Tuning a helical minibinder against a bacterial zinc/iron-chelating domain-containing protein

A tryptophan in a loop is the landmark of this site on the target, a bacterial zinc/iron-chelating domain-containing protein. The site also includes strands bearing aromatic side chains and an acidic loop. The binder is a 69-residue design with two helices.

Target sequence: MDDKCGRCSGSKCCSYTTEALGVAPRSKVDFEHLLWQISHQGVEIYKDEDGWFLLFQARCEHIQPSGACGIYAERPQICRDYSNDWCELDAPAEAGFELHFRNYRELLDYCKKRFKTWGR

Starting binder: SLLIILLRILQIRKKAKARKIVERFERKLRNASSEEERRQAEAFFDFKMNQLNRQYYRKRMLVILIFLQ

Here is the predicted structure of the unmutated complex.
């Protein structure tokens, strides 16, 4: 069986997860909540043509020093369904984001531009 | 059965979203002016396809679990 994460330098597919926000943030209250979320280590926010997402930079606990998966034969079904043709190793996918906030300061700066009276 | 119908609807929705991702990828390839831009388009395509597969796996499992109730 082909262990793509173990063959790919950096094991990028095992270093993050994403979660759609479902509804695009619009109000100051929505963005205040996002500011709270992005205050947590490893939490980022991005937007692309499909909407807004949380991006969690969190290394999979099963990654071995070699880069291989320590539970390969017992992986969750979602990991088994990962296609070998779909490797994220060679270039930054971030180039496709329309908006990308890596930390609190970046999102706060965006809020100040988007809303005339932010942070009173 | 109702389960089979719901799973078929999910498959149709997944295919429609996959088609959009492919169309966006093809547009980016047509507009790419360098090998780096092509690699970036491929990386983003892979990112979006993986994201779609993970989303639909979760939705499929939720439908199955609800039916098993």
């Amino acid at each position: 069986m082909d262990d793509k994460c173990g063959r790919c330098s950096g094991s990028k597919c095992c270093s993050y997860t994403t979660e759609a926000l479902g509804v695009a943030p619009r109000s100051k209250v929505d963005f205040e909540h996002l500011l709270w979320q992005i205050s947590h280590q490893g939490v980022e926010i991005y937007k692309d043509e499909d909407g807004w997402f949380l991006l969690f930079q969190a290394r999979c606990e099963h990654i071995q020093p070699s880069g291989a998966c320590g539970i390969y034969a017992e992986r969750p079904q979602i990991c088994r369904d990962y296609s070998n043709d779909w490797c994220e190793l060679d270039a930054p996918a971030e180039a496709g984001f329309e908006l990308h906030f890596r930390n609190y300061r970046e999102l706060l700066d965006y809020c100040k531009k988007r809303f005339k009276t932010w942070g009173r | 059965s109702l389960l089979i119908i719901l799973l078929r609807i999910l498959q149709i929705r997944k295919k429609a979203k996959a088609r959009k991702i492919v169309e966006r990828f093809e547009r980016k390839l047509r507009n790419a002016s360098s090998e780096e831009e092509r690699r970036q388009a491929e990386a983003f395509f892979d990112f979006k396809m993986n994201q779609l597969n993970r989303q639909y796996y979760r939705k499929r499992m939720l439908v199955i679990l609800i039916f098993l109730q």

All structures and outcomes here come from computer prediction, with nothing measured at the bench. Each step makes several replacements in the parent, meaning the best design so far, so no outcome isolates one replacement. Residues belong to the binder unless marked as the target's.

1. F47Y+M49L+Y57F+R58K is predicted to be very harmful. In the parent, F47 on helix 2 sits among target Y16, T18, Y46, A93 and F97, while R58 pairs with target E19. The variant has no reliable placement, so any cause is an inference, but an added hydroxyl may be costly in that largely nonpolar pocket. The starting design remains the parent.

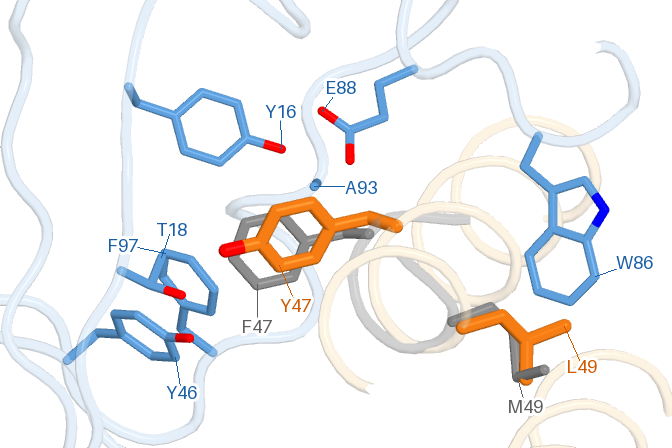
F47Y+M49L overlaid on the parent's pose, with old side chains gray, new ones orange and target residues, including Y16, Y46, W86 and F97, blue. Here and below, any dashes link polar atoms that lie close in one sampled model; the text counts only contacts that most of the models share.

2. L3K+Q40E+F44W+R54Q comes out far behind in the prediction and is dropped. The parent's F44 lies against target D48, G96 and F97, and R54 hydrogen-bonds to the backbone of target C13. Tryptophan could be too bulky at 44, though there is no trustworthy complex in which to check.

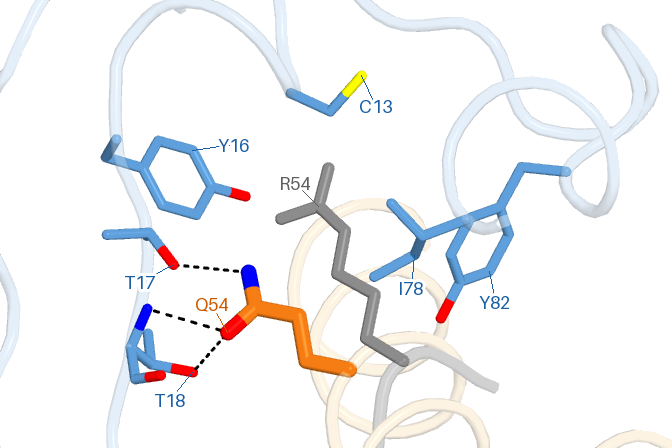
R54Q with target C13, T17, T18 and I78.

3. F44Y+D46H+Q51E+N53K comes out ahead in the prediction and becomes the parent. Y44 keeps the ring against target G96 and F97 and adds a hydrogen bond to target D48. H46 stays on target W86 and reaches target L89 and the C87 backbone. These gains plausibly outweigh putting E51 near the like charge of target D50, especially as E51 retains the hydrogen bond to target Y46.

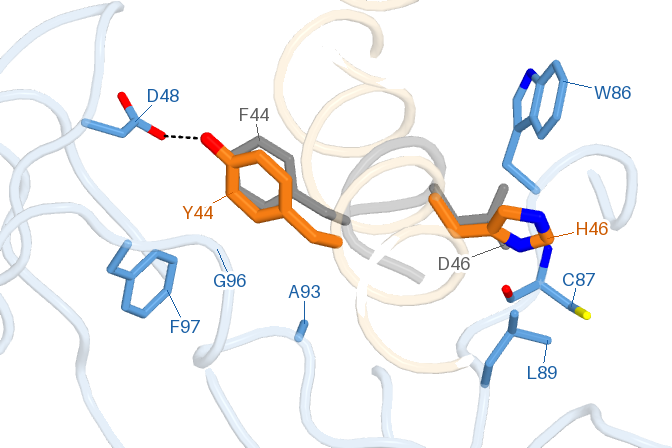
F44Y+D46H with target D48, W86, C87, G96 and F97.

4. R13L+K17M+F25H+R54Q is predicted to be helpful, and all four replacements are carried forward. R54 hydrogen-bonds to target T18 and touches target I78, whereas Q54 rests on target T17 and bonds to both the side chain and backbone of target T18. An amide can donate and accept hydrogen bonds, which may suit this strand. On helix 1, M17 gains contact with target D50, while positions 13 and 25 stay off the interface. R54Q also appears in step 2, so a losing set need not condemn each member.

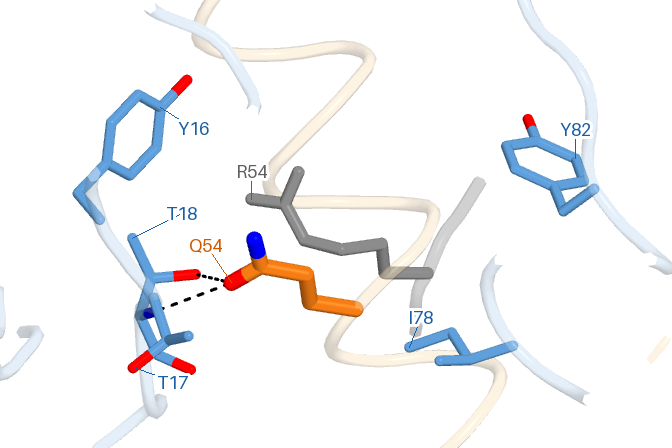
R54Q with target Y16, T17, T18 and I78.

5. With K14R+R24K+H46M+Y57W, predicted affinity is much lower, and the parent stays. M46 still covers target W86, C87 and E88 but loses histidine's backbone hydrogen bond. K24 keeps the salt bridge to target E49 and gives up the one to target D50, which also loses M17 and K20 as partners. A looser hold on both loops may outweigh the broader packing of W57.

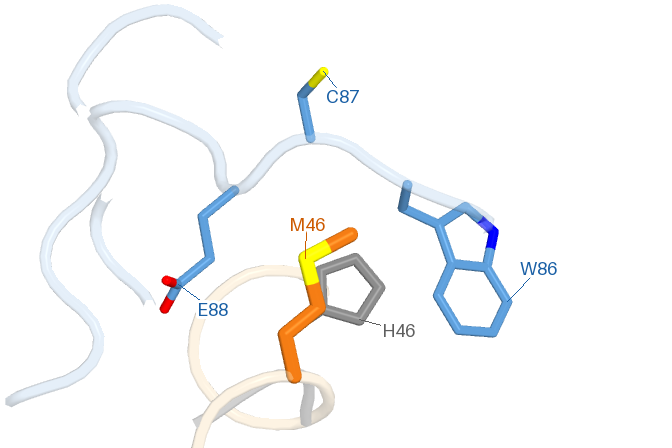
H46M with target W86, C87 and E88.

6. M17N+A43I+Y44M+Y57W falls far behind in the prediction, with no dependable pose. The parent's small A43 fits against target A91 and A93, where a branched isoleucine may lack room. Methionine at 44 also removes the ring and the hydroxyl that bonds to target D48.

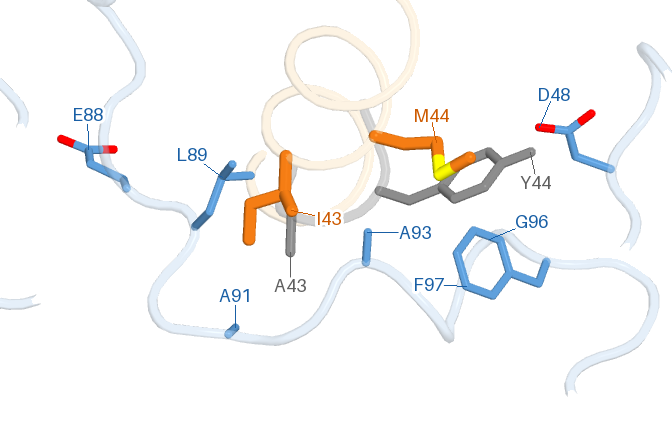
Y44M+A43I with target D48, A91, A93 and F97.

7. R39V+F47V+M49L+Y57M is predicted to be strongly harmful, and the binder cannot be placed with confidence. F47 in the parent reaches target Y16, Y46, L55, A93 and F97. Valine would probably leave much of that pocket empty, although the packing of M49 on target W86 and Y57 on target I78 is also at stake.

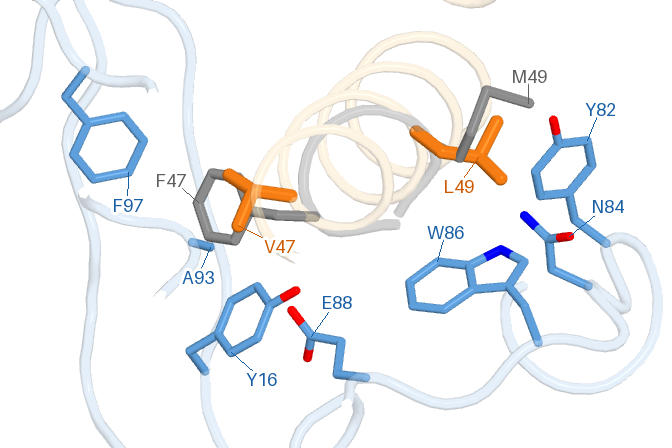
F47V+M49L overlaid on the parent's pose, with target Y16, W86, A93 and F97.

8. For M49Y+L52K+K53M+Q54R, predicted affinity is lower. R54 trades glutamine's contacts with target T17 and T18 for target Y16, Y82 and a salt bridge to target E88, and K52 pairs with target D50. Meanwhile, H46 loses its backbone hydrogen bond and F47 slips off target L55. The new salt bridges apparently do not repay those losses, and the step 4 design remains the parent.

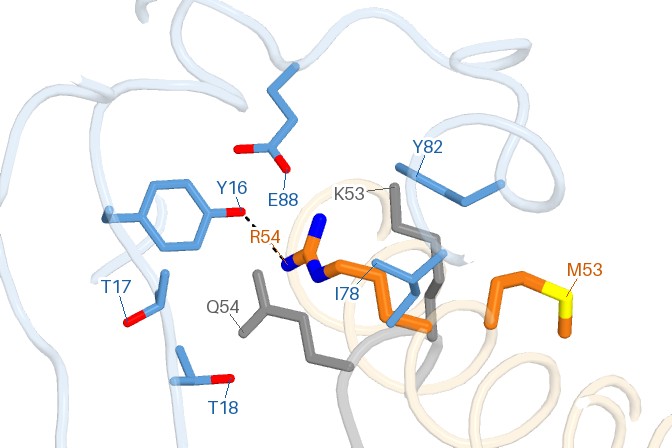
Q54R+K53M with target Y16, T18, Y82 and E88.

9. K48R+Q54R+Y57L+R58D comes out far behind in the prediction and yields no convincing complex. Both Q54 and R58 hydrogen-bond to the backbone of target T18 in the parent. Aspartate at 58 cannot donate such a bond from its side chain and would bring negative charge near target E19, one plausible source of harm.

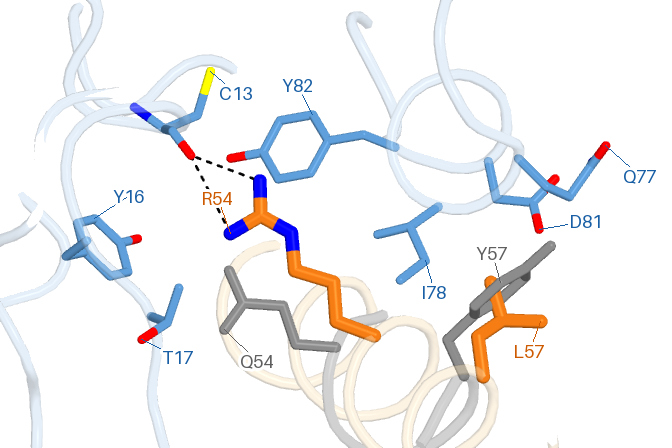
Q54R+Y57L with target Y16, T17, Q77 and I78.

10. K20L+Y44F+F47Y+K53E gives much lower predicted affinity. L20 forfeits the salt bridge to target D50, and F44 keeps its packing but has no hydroxyl for target D48. Y47 gains a hydrogen bond to target Y46 while losing touch with target L55. Weaker pairing with the acidic loop and a poorer pocket fit could both contribute.

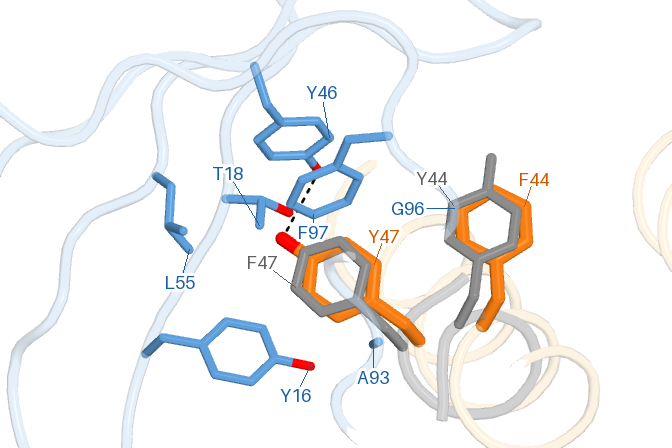
F47Y+Y44F with target Y16, Y46, L55, G96 and F97.

11. R24T+E42Q+A43L+Y44E is predicted to be very harmful, leaving the binding mode unresolved. Threonine cannot reproduce the salt bridges from R24 to target E49 and D50, and E44 would put an acid beside target D48. Leucine at 43 may also crowd target A91 and A93, as suspected for isoleucine.

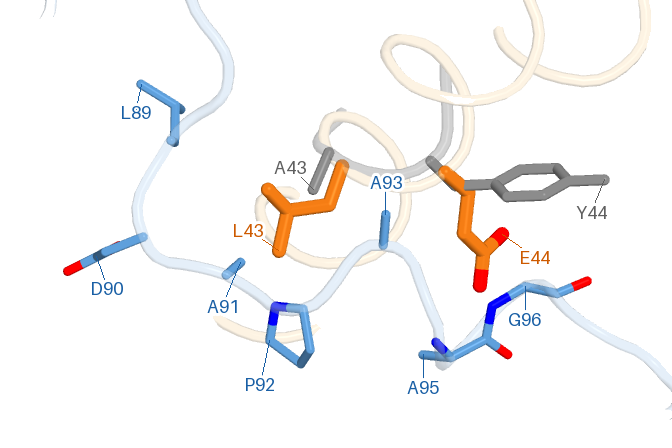
A43L+Y44E overlaid on the parent's pose, with target A91, A93 and G96.

12. M17K+Y44R+H46D+Q54R lands far behind in the prediction. R44 forms salt bridges with target D48 and E49 but lacks tyrosine's contact with target F97. D46 loses target W86 and the bond to the target C87 backbone, R54 keeps only a side-chain bond to target T18, and K17 has no lasting partner. Matching charge at 44 seems insufficient to offset the lost packing and backbone bonds.

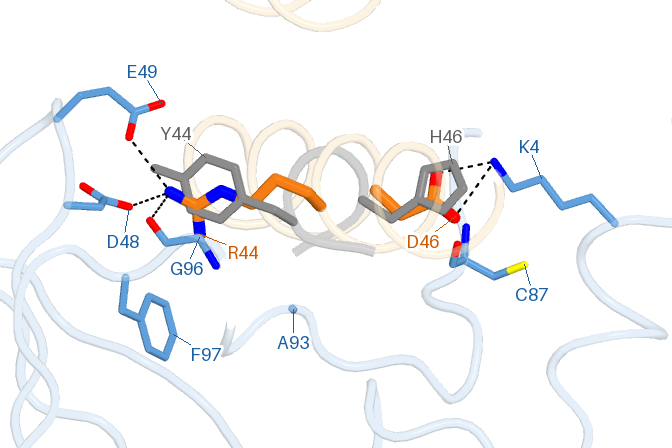
Y44R+H46D with target D48, E49, C87 and F97.

13. With M17E+R24Y+K48H+M49H, predicted affinity is far lower, and no credible pose emerges. The parent's R24 and K48 together form salt bridges across target D48, E49 and D50. Replacing both with largely neutral rings while adding an acid at 17 probably undermines the charge match with this loop.

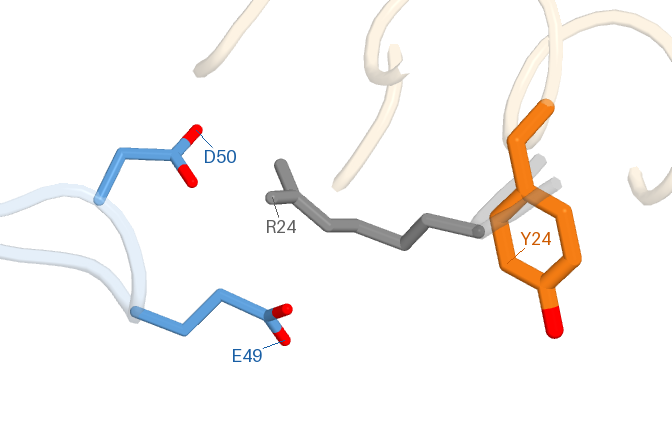
R24Y overlaid on the parent's pose, with target E49 and D50.

14. M17Q+Y44R+H46R+Y57F is predicted to be severely harmful, so the step 4 design is still the parent. Its Y44 and H46 each combine ring packing with a hydrogen bond, to target D48 and C87 respectively. Flexible arginines may imitate that poorly, but the variant's placement is too uncertain to tell.

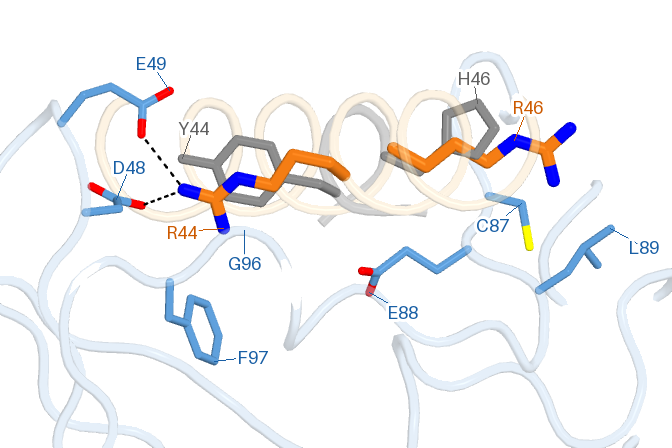
H46R+Y44R with target D48, E49, C87 and E88.

15. V22T+S33G+Q40E+L52N has higher predicted affinity and becomes the parent. E40 touches target P92 and A95 just as glutamine does. T22 on helix 1, G33 in the connecting loop and N52 on helix 2 make no persistent target contact, and H46 loses its bond to the target C87 backbone. The contacts do not explain this gain.

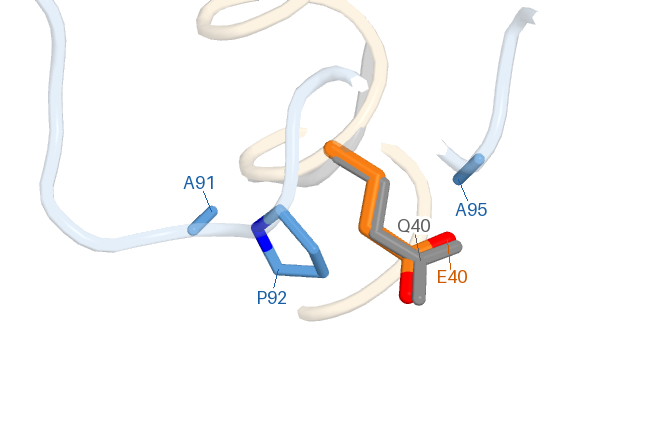
Q40E with target A91, P92 and A95.

16. K20R+E40D+H46W+N50Q comes out behind in the prediction and is not kept. R20 preserves the salt bridge to target D50, but the shorter D40 no longer reaches target P92. W46 stays on target W86 while exchanging target C87 and E88 for target S83, and Q50 swaps a hydrogen bond to target Y16 for contact with target Y82. The larger side chains at 46 and 50 may fit this surface less well.

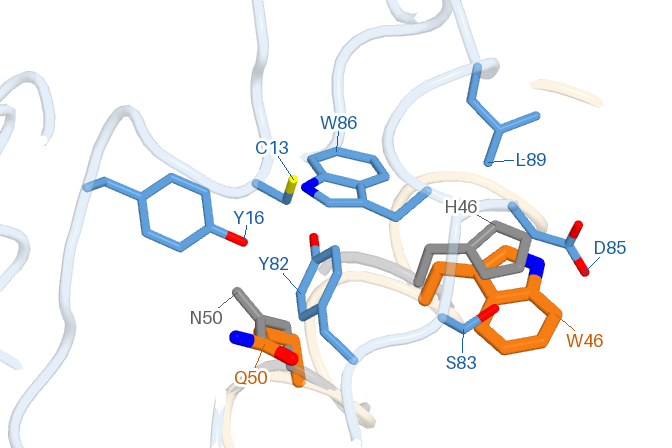
H46W+N50Q with target Y16, Y82, S83 and W86.

The best design is the one from step 15, which is far ahead of the start in the prediction and carries the replacements from steps 3, 4 and 15.

Final binder: SLLIILLRILQILKKAMARKITERHERKLRNAGSEEERREAEAYFHFKMNENKQQYYRKRMLVILIFLQ

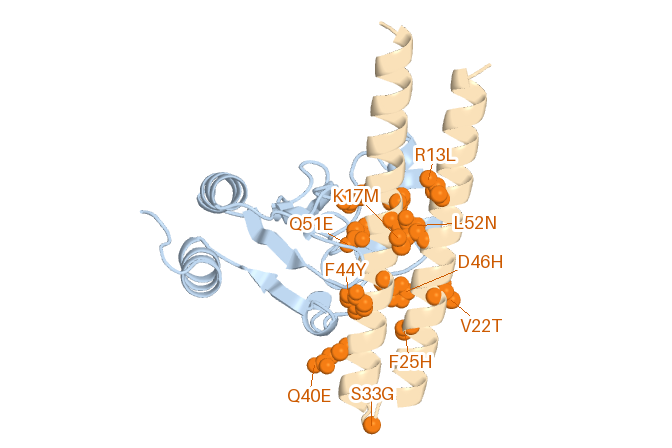
The whole final complex, with the target pale blue, the binder pale orange and side chains that differ from the start as orange spheres.

The predictions favor an interface carried by helix 2, with phenylalanine at 47 filling the pocket of target Y16, Y46, L55, A93 and F97. Around it they favor a small alanine at 43, a tyrosine at 44 that both packs and bonds to target D48, and H46 and M49 against target W86. Farther along, the amides N50, Q54 and Q55 join R58 in hydrogen-bonding to the target strand from Y16 to A20, and Y57 lies on target Q77, I78 and D81. The target's acidic loop, D48 to D50, is best met by positive side chains at binder positions 20, 24 and 48.

Because the replacements come in groups, the warnings are patterns and not individual verdicts. The predictions disfavor sets that enlarge 43, shrink or hydroxylate 47, or replace Y44, H46 or Y57. The same goes for sets that return 54 to arginine, put an acid at 58 or remove the positive charges facing the acidic loop.